Side-chain replacements in an antibody Fv against a PTS EIIB type-1 domain-containing protein

Target sequence: MSTRHGNRNEEEPMADIKAADIIAALGGVDNIEEVEGCITRLRVEVEDGDLVDKAALQAAGAQAVVGGGTGWQVIVGTVADNLAQDIQDEL

Starting Fv, numbered sequentially along each chain: VH: EVQLLESGGGLVQPGGSLRLSCAASGFSISARPMSWVRQAPGKGLEWVSAIDDEEDSTYYADSVKGRFTISRDNSKNTLYLQMNSLRAEDTAVYYCAKKHRLKNNFRFWGQGTLVTVSS VL: DIQMTQSPSSLSASVGDRVTITCRASQSISNNLNWYQQKPGKAPKLLIYAASRLASGVPSRFSGSGSGTDFTLTISSLQPEDFATYYCQQDMNQPYTFGQGTKVEIK

A model of the two together, with the target as the first chain:
């Protein structure tokens, strides 16, 4: 379990990435089947890939969005593990 | 686009066997919870069998236990229901359905395949 | 097994009517209740999950309520495409049993 929240150098304020915004962009809680943090990315499985809104993920603060269909990786930086936990808590 | 397509239904005598197939597209069937649900003519829906995402554990309704076997072939992205010792009361349309891994509902269903068990 | 009992078994209604269908579980299922719509010759379609949450793509005239043992599906203003059979289903324990269905017919 990670005990360190991404304490960034703060040379620029990190955008607060809200779990709720990521969830909405992934098609809502009913579309999410799995979320894991992996270093700097969220690994996400969804039920219906047509509900994933890549532009909304980027607007929510994702640095990059990779994947398609039901499998996605959402690059969020060092907050990935904490964000994944926040999302999992809402599921 | 998630799609499920059943096949293998037909007319069979009591005591006979059939294997139903459900070809999946738009997602990988590997490690996904899947179910068979049936509907006798003019009757309601009855859950029949499931294979879950955890070590491919299998589950059966009491009415089919010991006679039916659910399985999947990940290389063909296909779910199966092997039906043995068929009885008249097994006559139904058989649907395969994808269960939501976390919410346990069935949003995606196939079109169904009819099994008729009759002399 | 958890038995699911729907009421009524059938009803007749006109376009524009408010329609209410109830579902009772033989033991508490918390909010582990789904509603499906089925038209003749078609597979069931998920309408409501977790008792009250609207599935994606389902019109907002459908709503669900209840918790524990007593649940309700409501169609606020019945449309021609809503004439169908409706099923509740519990998803708390296997076997994931369905109600017997409620047929909604044209008056």

All structures and binding outcomes here were computed, and none was measured.

The first candidate, heavy L102F + heavy F108Y + light R53I, was predicted to weaken binding. Heavy L102 had rested against target E33 and heavy F108 against target E47 and D48, while light R53 only grazed target V29. The variant could not be placed reliably, so the responsible replacement was unclear. The starting design remained the current lead.

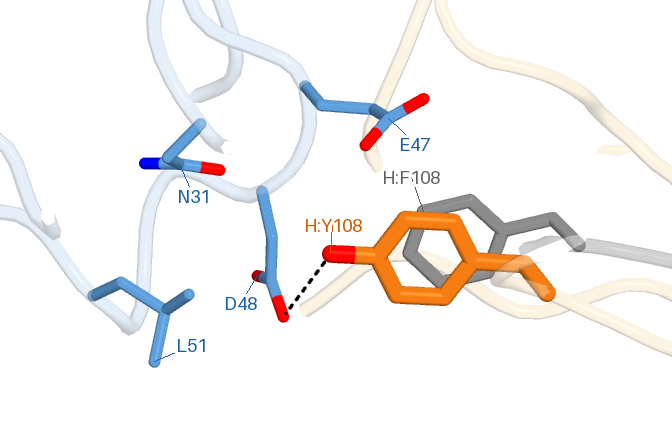
Heavy F108Y near target N31, E47, D48 and L51, with the old side chain gray, the new one orange and target residues blue. Throughout, dashed lines are the polar contacts of just the one model drawn; the description keeps to bonds found in a majority of the models.

Heavy E55G + heavy N105F was computed to be favorable. Neither original residue had a steady target contact. Heavy G55 still had none, but heavy F105, in CDR-H3, lay against target D30, and light S56 gained a hydrogen bond to that aspartate. Added packing or the removal of a negative charge could have helped against this acidic target. Both replacements entered the current lead.

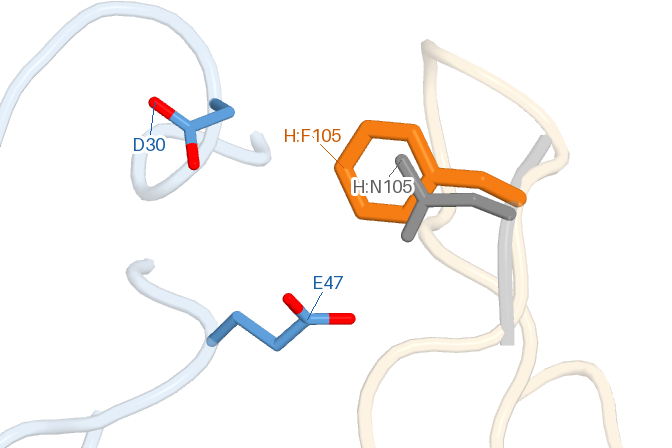
Heavy N105F with target D30 and E47.

With heavy F27Y + light Y49D, the modelled interface deteriorated sharply. Heavy F27 had only brushed target T70, whereas the framework residue light Y49 had leaned on target D30. No dependable pose emerged, but exchanging that ring for a carboxylate plausibly cost packing and introduced repulsion. The pair was dropped.

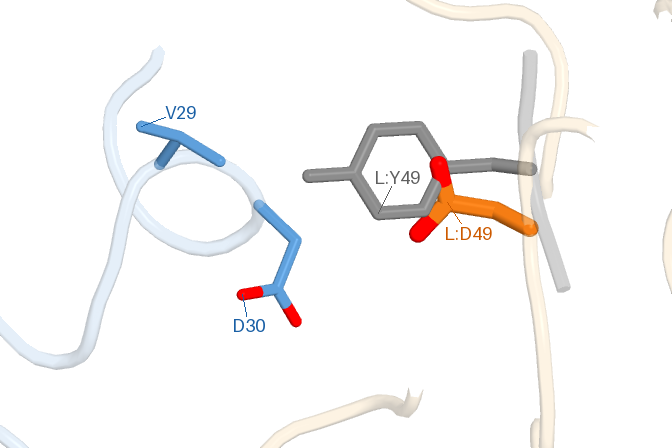
Light Y49D with target V29 and D30.

Heavy K99R + heavy F105I was predicted to bind worse and was set aside. Heavy K99 had been marginal to target E33 and E47, and arginine preserved its charge. Isoleucine may have covered target D30 less well than the flat ring of heavy F105, although the new contacts were unresolved.

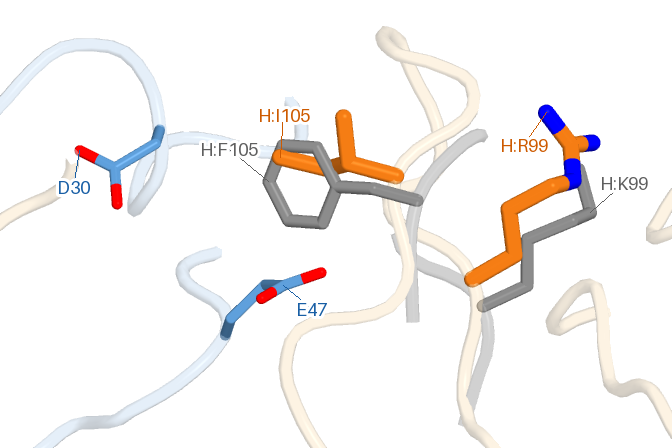
Heavy F105I + heavy K99R with target D30 and E47.

Heavy L102I + heavy F105Y + light S56T was predicted to be highly damaging. Light S56, in CDR-L2, had hydrogen-bonded to target D30 and the backbone of target G27, while heavy L102 and F105 had contacted target E33 and D30, respectively. Each replacement was conservative, yet together they left the binding position uncertain, suggesting little room for altered shape at one or more sites. None was kept.

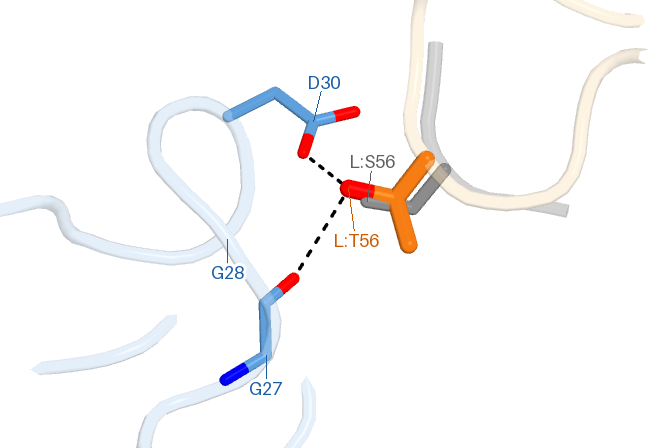
Light S56T with target G27, G28 and D30.

Heavy F27N + heavy K98Y + heavy R107H was computed to be strongly unfavorable. Heavy F27 was peripheral, but in CDR-H3, heavy K98 had formed salt bridges with target E33 and E47, and heavy R107 with target D30 and E47. Tyrosine is neutral and histidine mostly so, making lost charge pairing a likely reason that no convincing complex appeared. The current lead stood.

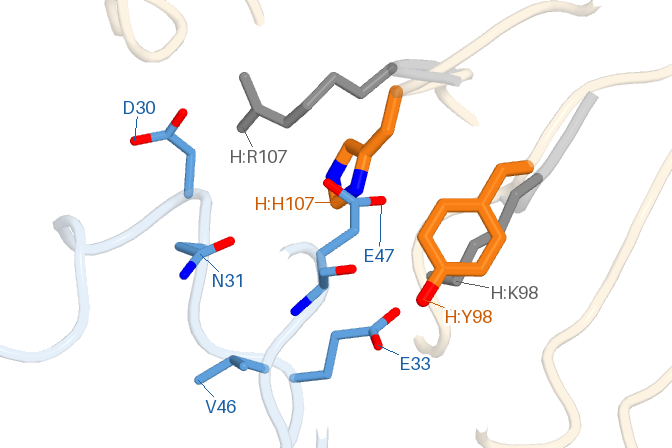
Heavy R107H + heavy K98Y, overlaid on the earlier design's pose, with target D30, N31, E33, V46 and E47.

For heavy G26Y + light R53K, binding was predicted to weaken greatly, and the candidate was discarded. Heavy G26 had skimmed target T70, and light R53 target V29, E90 and L91. These faint contacts did not explain the failure to find a reliable pose, though replacing glycine can restrict a loop's backbone.

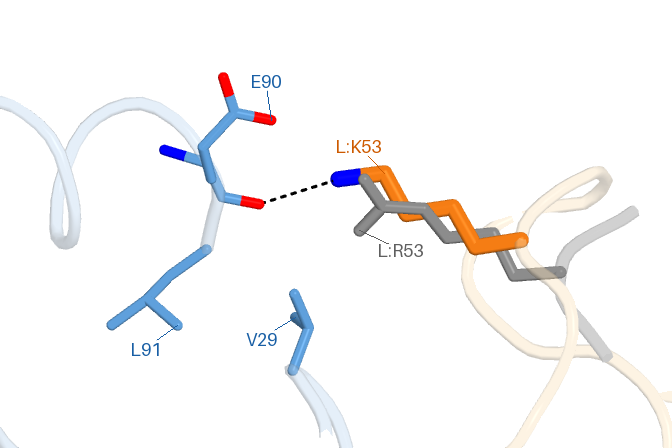
Light R53K with target V29, E90 and L91.

Heavy L102K + light A55L + light D91V was predicted to strengthen binding. Heavy K102 retained leucine's contact with target E33 and added a salt bridge to target E34, pairing a hydrocarbon stem with a charged tip. Light L55 settled against target D30, which alanine had scarcely reached. Light position 91 made no steady target contact before or after, but shed a negative charge. Meanwhile, heavy R101 lost its salt bridge to target E34, and heavy R107 its salt bridge and backbone hydrogen bond with target D30. The gains apparently outweighed these losses, and all three replacements joined the current lead.

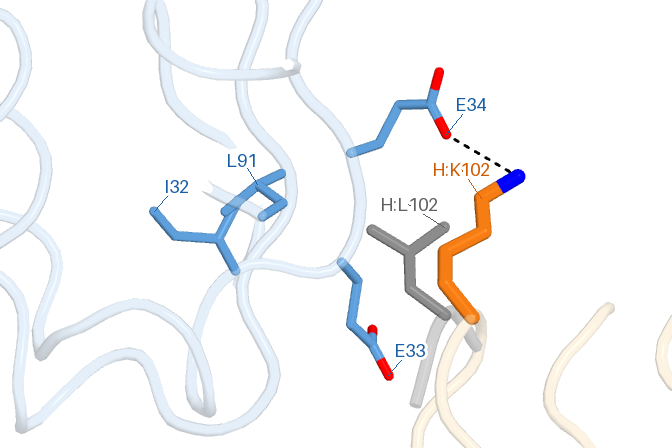
Heavy L102K with target I32, E33, E34 and L91.

Heavy R101K + heavy K102L was predicted to bind much worse and was not retained. Heavy R101 had lain against target E33 and hydrogen-bonded to it through its own backbone, which lysine could also do in principle. Leucine, however, could not reproduce the salt bridge from heavy K102 to target E34. That loss was a plausible cause, though the pose was undetermined.

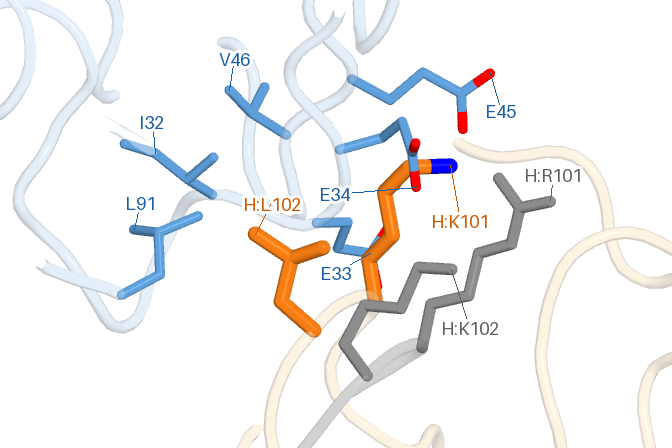
Heavy R101K + heavy K102L, superimposed on the earlier design's pose, with target I32, E33, E34, E45, V46 and L91.

The modelled interface deteriorated severely with heavy R101K + heavy K103F, leaving the current lead unchanged. Heavy R101 had engaged target E33, while heavy K103 had only approached target V29 and L91. Without a trustworthy pose, the contacts offered little explanation. Phenylalanine did remove a positive charge from CDR-H3, which may have mattered even without a direct salt bridge.

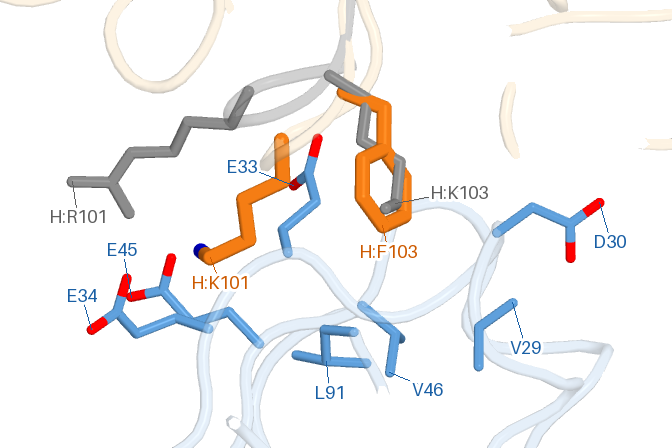
Heavy R101K + heavy K103F, placed on the earlier design's pose, with target V29, D30, E33, E34, E45, V46 and L91.

Heavy R32N + light R53H was computed to be very unfavorable and was rejected. Heavy R32, in CDR-H1, had formed salt bridges with target E33 and E45, whereas light R53 lay at the fringe near target V29. Asparagine lacks arginine's reach and charge, which probably contributed to the absence of a well-defined complex.

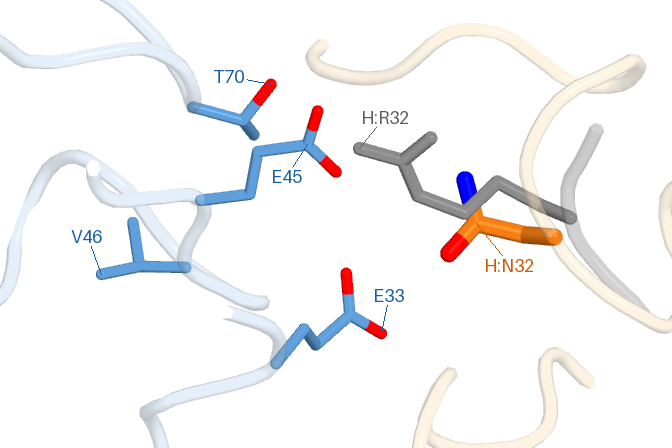
Heavy R32N, shown on the earlier design's pose, with target E33, E45, V46 and T70.

Heavy R32L + heavy H100L + light L55P was predicted to weaken binding drastically. Heavy H100 had sat against target E33 and E47 and hydrogen-bonded to the backbone of target D30 and I32. Leucine side chains could supply neither those bonds nor the salt bridges of heavy R32, and proline may have disturbed the contact of light L55 with target D30. The variant had no credible placement and went no further.

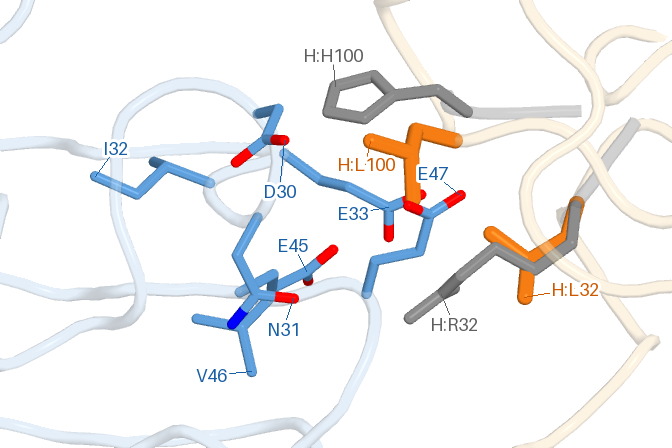
Heavy H100L + heavy R32L, overlaid on the earlier design's pose, with target D30, N31, I32, E33, E45, V46 and E47.

Heavy R101K + heavy F106Y was predicted to be advantageous. Heavy K101 kept arginine's contacts with target E33, extended its packing to target E34, and formed salt bridges with target E34 and E45. Heavy R107 regained a hydrogen bond to target N31, while heavy position 106 had no steady target contact with either ring. Lysine appeared to fit the glutamate cluster well here, so its earlier setbacks may have come from the accompanying loss of heavy K102 or K103. An indirect role for heavy Y106 remained possible. This candidate became the current lead.

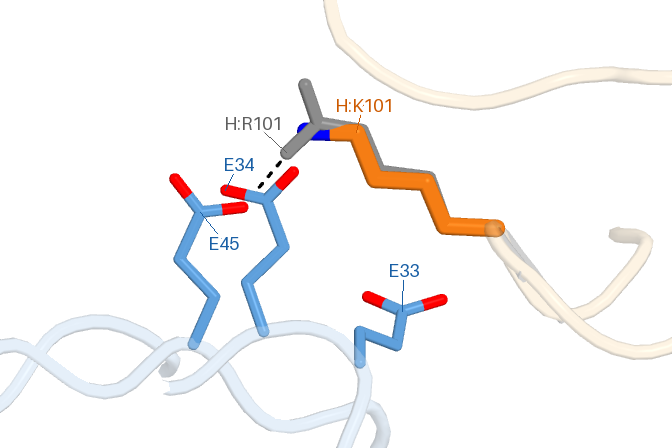
Heavy R101K with target E33, E34 and E45.

Heavy K102L + light L55F was predicted to be severely damaging and was abandoned. Leucine again removed the charge that heavy K102 paired with target E34, and phenylalanine may have been too bulky where light L55 met target D30. The uncertain pose left these effects inseparable.

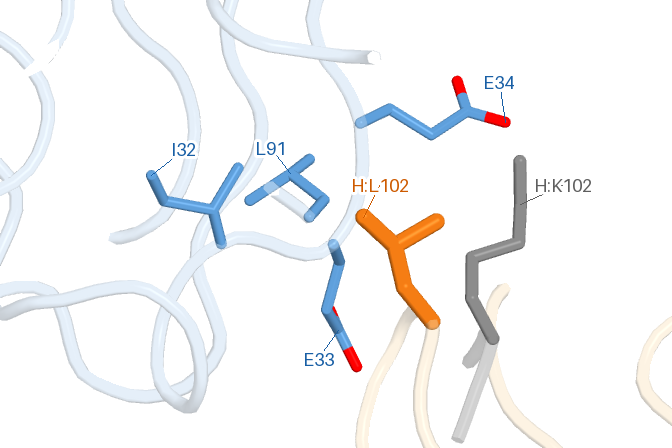
Heavy K102L, superimposed on the earlier design's pose, with target I32, E33, E34 and L91.

Heavy F105R + heavy R107Y was predicted to bind far worse and was not adopted. Heavy F105 had covered target D30, and heavy R107 had made a salt bridge with target E47 and a hydrogen bond to target N31. Net charge was preserved, yet no reliable pose was found, suggesting that the placement of rings and charges also mattered.

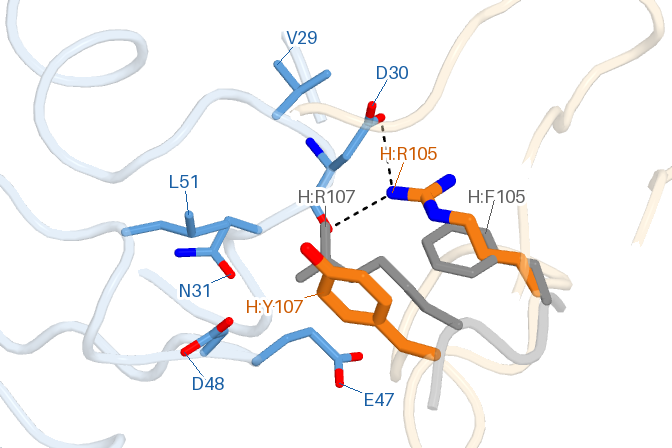
Heavy R107Y + heavy F105R with target V29, D30, N31, E47, D48 and L51.

The best design carried heavy E55G + R101K + L102K + N105F + F106Y and light A55L + D91V. It was predicted to bind far better than the start, with moderate confidence in its modelled interface.

Best design: VH: EVQLLESGGGLVQPGGSLRLSCAASGFSISARPMSWVRQAPGKGLEWVSAIDDEGDSTYYADSVKGRFTISRDNSKNTLYLQMNSLRAEDTAVYYCAKKHKKKNFYRFWGQGTLVTVSS VL: DIQMTQSPSSLSASVGDRVTITCRASQSISNNLNWYQQKPGKAPKLLIYAASRLLSGVPSRFSGSGSGTDFTLTISSLQPEDFATYYCQQVMNQPYTFGQGTKVEIK

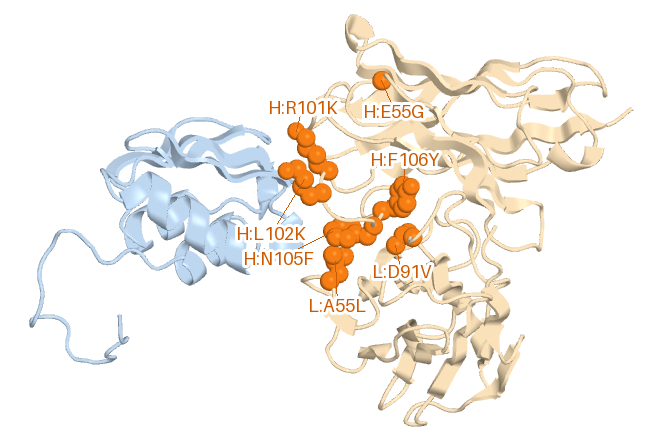
The whole final complex, with the target pale blue, the binder pale orange and side chains differing from the start as orange spheres.

Overall, the predictions favored long, positive side chains facing the target's glutamates: heavy R32 at E33 and E45, heavy K98 at E33 and E47, heavy K101 at E34 and E45, heavy K102 at E34, and heavy R107 at E47. They also favored a hydrogen-bonding ring at heavy H100, against the backbone of target D30 and I32, with heavy F108 resting on target E47 and D48. Target D30 was best served by neutral packing from heavy F105, light Y49 and light L55, plus the small hydroxyl side chain of light S56. Because replacements always came in groups, these individual preferences remained inferences. The predictions argued against removing positive charge from heavy R32 or CDR-H3, placing an acid beside target D30, or reshaping the side chains that had settled around it.